User: How can a small protein cover a site that combines greasy side chains, charged groups and backbone atoms in need of hydrogen bonds? The target is a putative restriction endonuclease domain-containing protein from Anaerolineae.

Target sequence, possibly one domain: MVLQHPKLTVEDFYAFLDEQEVDRRYELIEGEIVEMPPSSNPNSRLALRLGSRLNVFVEDNDLGYVMGADGGYTLSPGTVRIPDCSFVSKDRFPDGLPDRIEGGPDLAVEVISPSETATAIMKKVRMYLDAGTHLVWVIYPEDQVVDVYQPTEQGYLLQTVVASGSLQGGDVLPGFSLALKSLFD

Starting 67-residue minibinder: MSKKEYLKFLKFLPKARDYGASSATLEYLKILAEKGNAEAIIKSASFTENGGEKTFSFDYKKFLESR

Backbone model:
Amino acid sequence: MVLQHPKLTVEDFYAFLDEQEVDRRYELIEGEIVEMPPSSNPNSRLALRLGSRLNVFVEDNDLGYVMGADGGYTLSPGTVRIPDCSFVSKDRFPDGLPDRIEGGPDLAVEVISPSETATAIMKKVRMYLDAGTHLVWVIYPEDQVVDVYQPTEQGYLLQTVVASGSLQGGDVLPGFSLALKSLFD
Amino acid sequence: MSKKEYLKFLKFLPKARDYGASSATLEYLKILAEKGNAEAIIKSASFTENGGEKTFSFDYKKFLESR
């Protein structure tokens, strides 16, 4: 007889985090608490390089808030994901950034490690998009490309950006552009 | 999958890579093709080049409608 694991709630997850003496990285994925391994130094550096460029742009244009690798989003009952970098529009939080955010960020950024499977990556992307995220940047350091996902009417569109190209903020970050060469060098 | 479909898909994959599809995206498309979706995958992809910048695009709505 195999015991089923209890499905944990978002409140169970945050209670668990509050009890931790060591600041480890956790996510809640479909009712299961999952420890995330630390990022490699190159991936951490890459996420910071991008996040700093985003944050300067966002603050200069008063567009909202950029979060680093610690900000969580309740994407659905039983799921809290923590992207490597994210942006939320000021219009969502005119009175300031809350401690917990329901729904997806307007932009989610994920820097992919070699250990992540194609199926797991696509599942994560779909979770963001289904939760209302308008733009997902999936960065592949080894390939030096970025997969850009955005929702369409009843679907999703993937468009790639090769190393010689630029990331565009589109309607989410109007006027933002970043050459990938400046990110990967 | 017929031989014709298989050969068409084998030509599709390196083109998608040349247009910027990541290794993970290519692996995911192979998984979908193994389930008999190769023609729908090819129909749902587009390859554009603007100012020397190559872009691979894949429309998941069109894919779901085509399979």
């Amino acid at each position: 007889m195999v015991l089923q694991h209890p499905k944990l709630t978002v409140e169970d997850f945050y209670a668990f985090l509050d009890e931790q003496e060591v600041d480890r990285r956790y996510e809640l994925i479909e009712g299961e608490i999952v420890e995330m391994p630390p990022s490699s130094n190159p991936n951490s550096r890459l996420a910071l390089r991008l996040g700093s460029r985003l944050n300067v742009f966002v603050e200069d244009n008063d567009l909202g808030y950029v979060m680093g690798a610690d900000g969580g989003y309740t994407l659905s009952p039983g799921t809290v994901r923590i992207p490597d970098c994210s942006f939320v529009s000021k219009d969502r939080f005119p009175d300031g950034l809350p401690d917990r955010i329901e729904g997806g960020p307007d932009l989610a950024v994920e820097v992919i490690s070699p250990s992540e499977t194609a199926t797991a990556i696509m599942k994560k992307v779909r979770m963001y998009l289904d939760a209302g995220t308008h733009l997902v940047w999936v960065i592949y350091p080894e390939d030096q490309v970025v997969d850009v996902y955005q929702p369409t009417e009843q679907g999703y569109l993937l468009q790639t950006v090769v190393a010689s190209g630029s990331l565009q903020g589109g309607d989410v970050l109007p006027g933002f552009s970043l050459a990938l060469k400046s990110l990967f060098d | 999958m017929s031989k014709k479909e298989y050969l068409k898909f084998l030509k599709f994959l390196p083109k998608a890579r040349d247009y910027g599809a990541s290794s993970a995206t290519l692996e995911y498309l192979k998984i979908l093709a193994e389930k008999g979706n190769a023609e729908a995958i090819i129909k749902s992809a587009s390859f554009t080049e603007n100012g020397g910048e190559k872009t691979f695009s894949f429309d998941y709505k069109k894919f779901l409608e085509s399979r």

Advisor: All structures and binding outcomes here come from computation, not experiment. The binder pairs a strand with target Y156, L158 and T160, while a helix lies against target A118, M122 and Y140 and hydrogen-bonds to D143 and D147.

User: Binder A24, in that helix, touches target A118 and Y140. What does A24K do?

Advisor: It is predicted to strengthen binding greatly and is kept. The lysine lies along target I121 and Y140 and hydrogen-bonds to the backbone of P114 and E116. Its hydrocarbon stem probably covers nonpolar surface while its amine reaches carbonyls that alanine cannot.

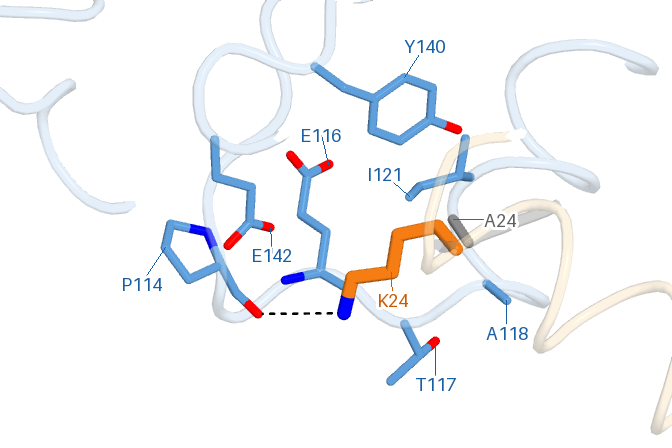
A24K, old side chain gray and new orange, with target P114, E116, I121 and Y140 in blue. These views use one predicted model apiece and draw its polar contacts as dashes; a bond that most other predictions lack is treated as absent in the text.

User: What about S22K+Y60G? Binder loop residue S22 touches target Y140, and binder Y60 meets target Y156 through packing and a backbone hydrogen bond.

Advisor: This mutant is predicted to bind far worse and is dropped. No reliable placement emerges. Lysine may crowd the loop, or glycine may cost packing and loosen its helix.

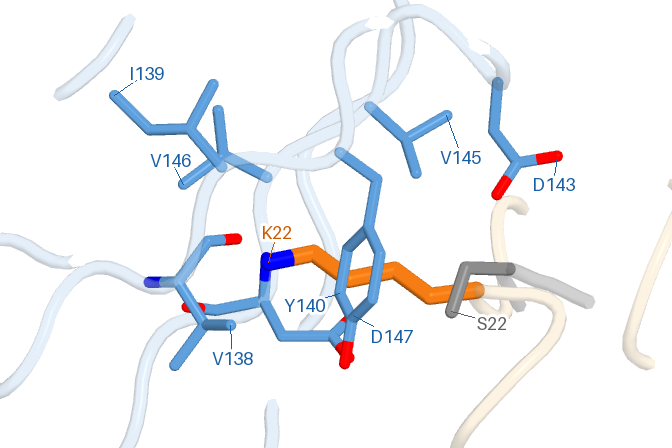
S22K overlaid on the earlier pose, near target Y140, D143 and D147.

User: And Y28M+K61Y, both in binder helices? Y28 touches target A118 and M122 and hydrogen-bonds to R126; K61 grazes target T152, E153, G155 and Y156.

Advisor: The pair is predicted to weaken binding and is set aside. M28 contacts target A118, T119 and M122, and Y61 contacts Q154. Losing the bond to R126 may matter, though neither mutation is isolated.

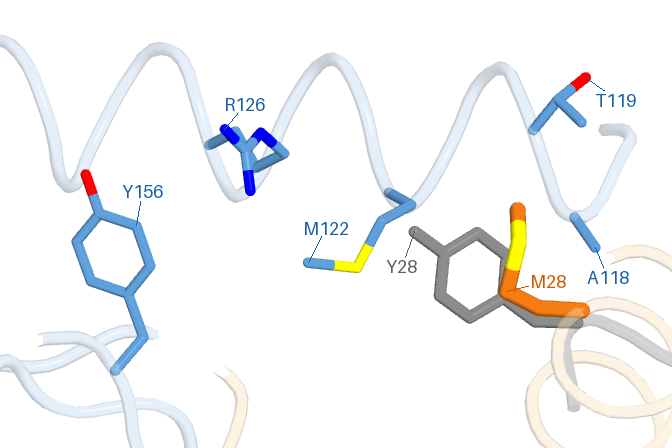
Y28M with target A118, T119, M122 and R126.

User: How does S22Q+K24R fare? Both old residues touch target Y140, and K24 also bonds to the target backbone.

Advisor: Predicted binding is much weaker, with no dependable pose, so neither stays. Arginine retains the charge, but its broad tip may not fit, or glutamine may be too large for the loop.

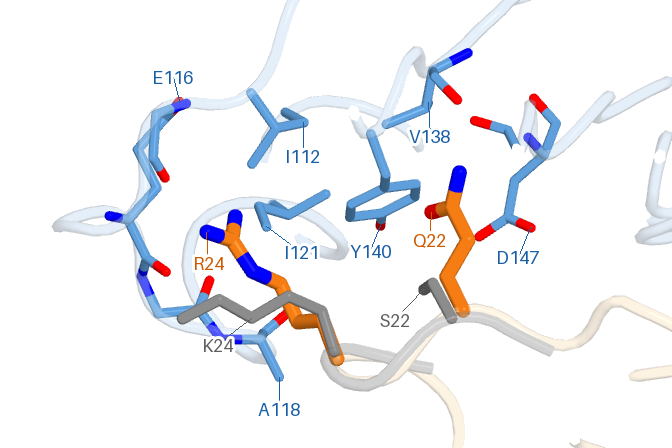
S22Q+K24R overlaid on the earlier pose, near target E116, I121, Y140 and D147.

User: Binder strand residue F58 rests against target L158 and pairs with its backbone. What about F58M?

Advisor: It is predicted to be harmless but no gain, so F58 remains. Methionine preserves both interactions, suggesting that an aromatic ring is not essential here.

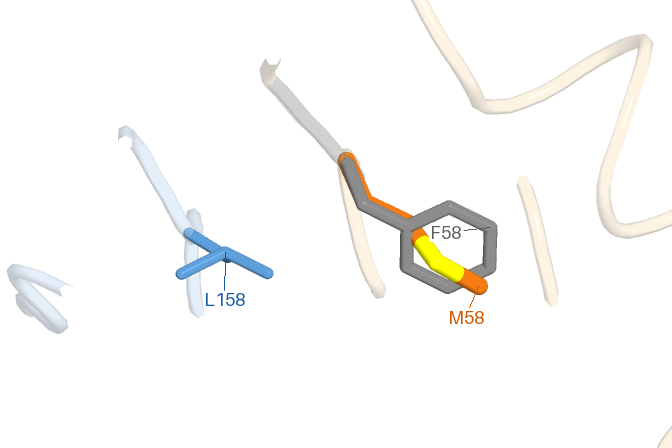
F58M beside target L158.

User: What of Y28F+E53K? Binder Y28 meets target A118, M122 and R126, while strand residue E53 hydrogen-bonds to the backbone of target G165.

Advisor: Together they are predicted to be very harmful and are discarded. The binder's position becomes uncertain. Phenylalanine lacks the hydroxyl that can bond to R126, and lysine reverses a charge; either could be responsible.

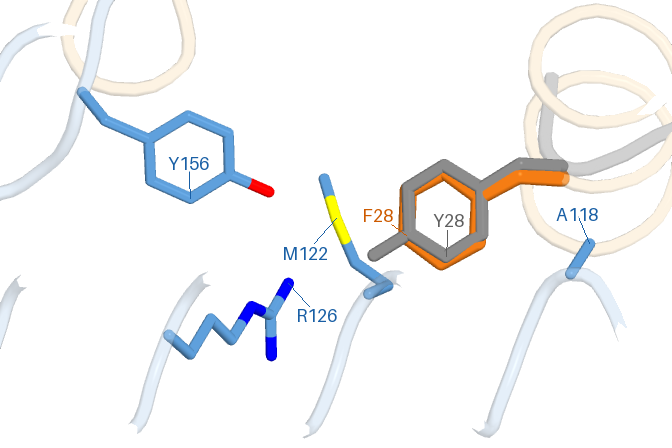
Y28F with target A118, M122, R126 and Y156.

User: And G20S+F56I? Binder loop residue G20 skims target V145, T160 and V162; strand residue F56 touches target L158 and T160 and pairs with the latter's backbone.

Advisor: Binding is predicted to weaken sharply, so both are rejected. With no convincing complex, the cause is a guess: the loop may need glycine's flexibility, or branched isoleucine may fit poorly.

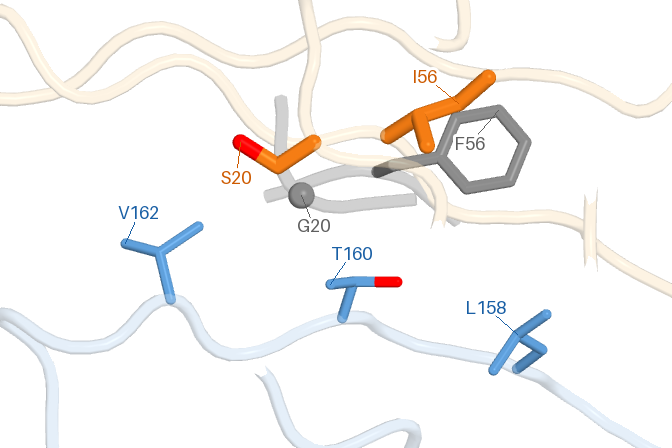
G20S+F56I with target L158, T160 and V162.

User: What does E53V do, given that glutamate's bond to target G165?

Advisor: It is predicted to be helpful and joins A24K in the best design so far. Valine only brushes target V162, S164 and G165, so contacts do not explain the gain. Its preference for strands may steady the binder.

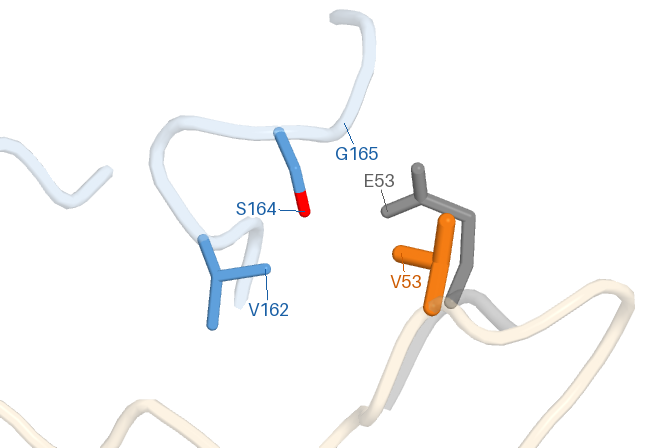
E53V near target V162, S164 and G165.

User: How about K24D+F58W? Binder K24 bonds to target P114 and E116 and touches A118, I121 and Y140; binder F58 pairs with target L158.

Advisor: The mutant is predicted to bind much worse and is dropped. It has no trustworthy placement. Short, negative aspartate cannot donate hydrogen bonds to carbonyls, a plausible cause, though tryptophan's bulk may contribute.

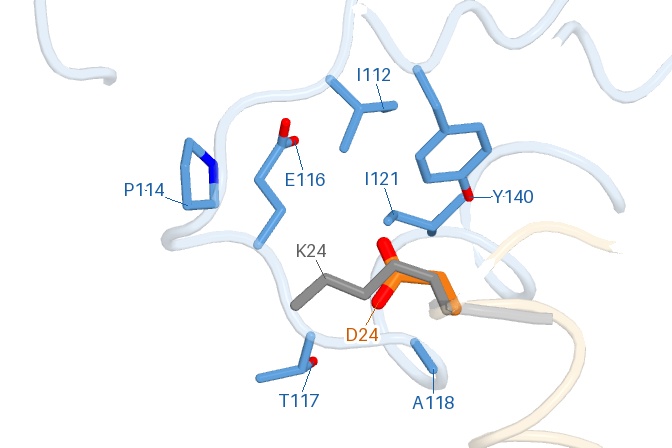
K24D with target P114, E116, I121 and Y140.

User: And S22A+S57T? Binder S22 now touches target Y140 and hydrogen-bonds to D147; strand residue S57 lightly contacts target L157, L158 and Q159.

Advisor: These are predicted to strengthen binding, and both carry forward. A22 nestles against target Y140 and D143, and T57 against L157 and Q159. Binder D59 gains contact with target L157, while K24 loses A118. Improved packing may outweigh the lost hydrogen bond.

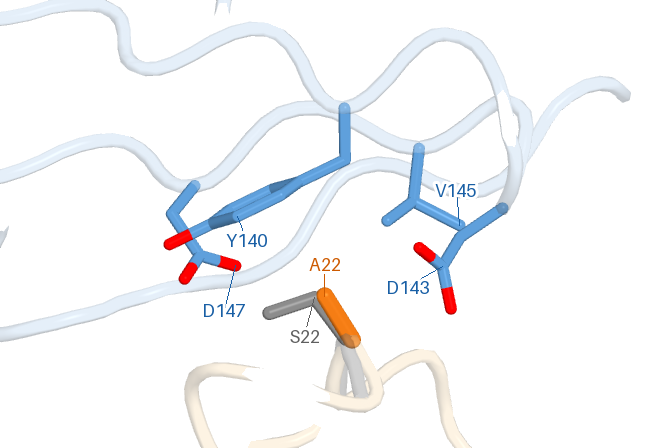
S22A with target Y140, D143, V145 and D147.

User: F9, in the binder's first helix, has no lasting target contact. What happens with F9I?

Advisor: It is predicted to be very harmful, so F9 stays. Isoleucine also lacks steady contact. Binder Y28 gains a bond to target R126 and Y60 gains contact with M122, which does not explain the loss. Perhaps phenylalanine supports the binder's fold.

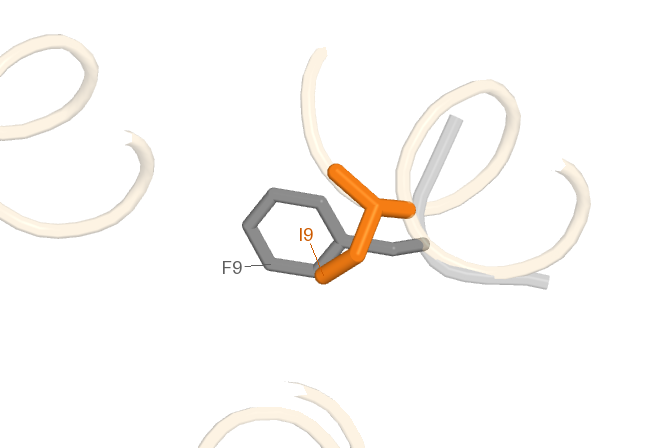
F9I, with no target residue close enough to draw.

User: What about E27F+I31L? On the binder's second helix, E27 rests on target A118 and I31 grazes T119.

Advisor: Much weaker binding is predicted, and neither is kept. F27 only skims target A118, and L31 still grazes T119. Binder K24 gains a bond to target S113's backbone, while A22 loses D143. The substitutions may shift how the helix sits.

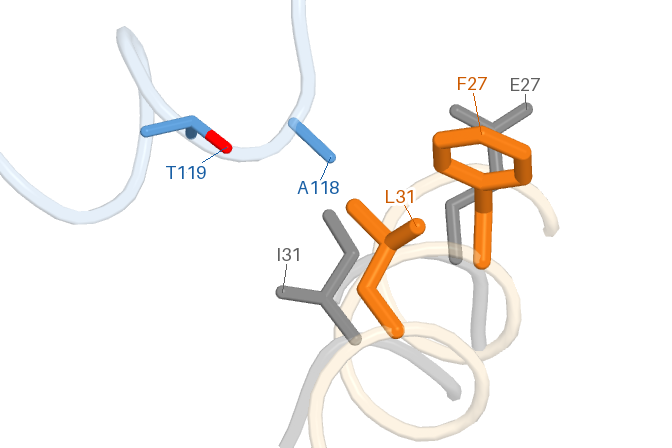
E27F+I31L beside target A118 and T119.

User: And D18E+A45S? These binder residues, in the first helix and first strand, make no steady target contact.

Advisor: The pair is predicted to bind better and is retained. Neither new residue engages the target steadily, but binder F58 now reaches target Y156, so the effect may be indirect.

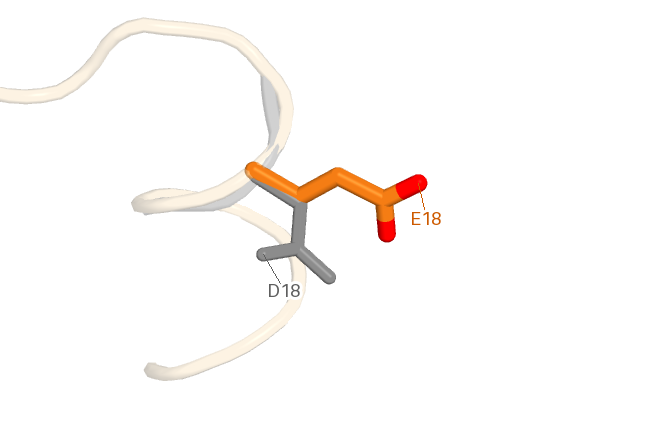
D18E, with no target residue in drawing range.

User: Binder A22 sits against target Y140 and D143. What does A22W do?

Advisor: It is predicted to weaken binding severely, so alanine stays. No credible pose remains. The space probably suits only small residues, consistent with the lysine and glutamine mutants.

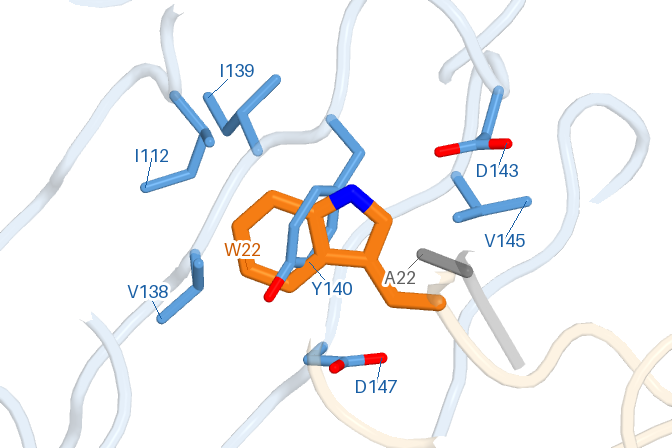
A22W overlaid on the earlier pose, near target Y140, D143 and D147.

User: What about Y6K+N37S? Neither binder residue, in the first helix and a loop respectively, contacts the target consistently.

Advisor: These mutations are predicted to be helpful and are kept. The replacements also lack steady contacts, leaving the gain unexplained.

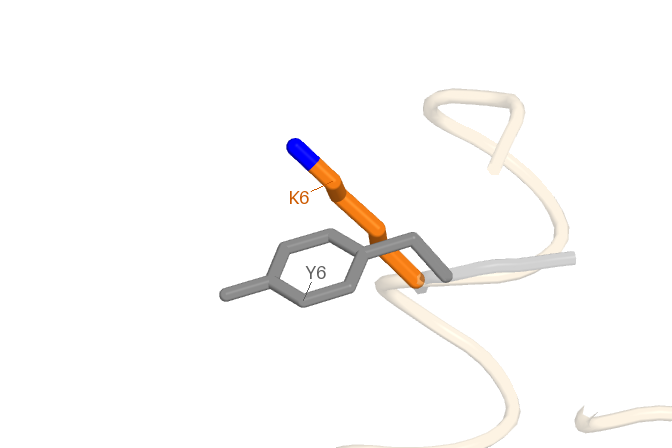
Y6K, with no target residue near enough to show.

User: Which design is best overall?

Advisor: It carries Y6K+D18E+S22A+A24K+N37S+A45S+E53V+S57T and is predicted to bind far better than the start, with a confidently modelled interface.

Its sequence: MSKKEKLKFLKFLPKAREYGAASKTLEYLKILAEKGSAEAIIKSSSFTENGGVKTFTFDYKKFLESR

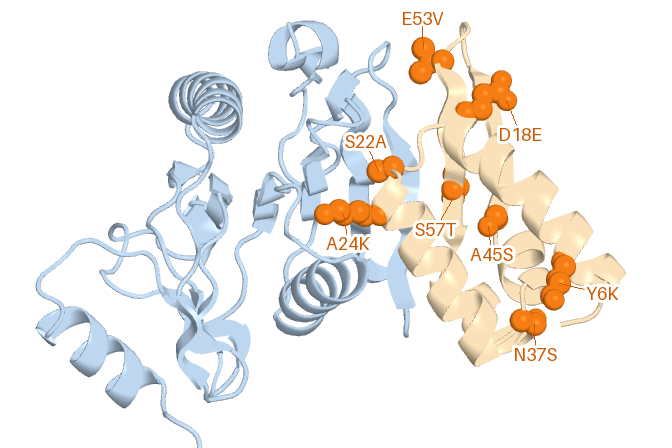
The final complex, target pale blue and binder pale orange, with changed side chains as orange spheres.

User: What does this target want from a binder?

Advisor: The predictions favor lysine at binder position 24, lying across target I121 and Y140 to reach the backbone of S113, P114 and E116, and a small residue at 22. In the best model, polar binder residues meet the target's acids: R17 forms a salt bridge with D143, S23 hydrogen-bonds to it, and T25 bonds to D147. Binder E27 and Y28 cover target A118 and M122.

Binder F56, F58 and Y60 pair with the backbone of target T160, L158 and Y156. Position 58 accepts phenylalanine or methionine, and strand-friendly valine is favored at 53, as is threonine at 57 together with A22.

The predictions argue against bulk at 22 and isoleucine at 9, even though 9 lies away from the interface. Replacing G20, K24, E27, Y28, F56 or Y60 also looks risky, but that evidence comes only from paired mutations.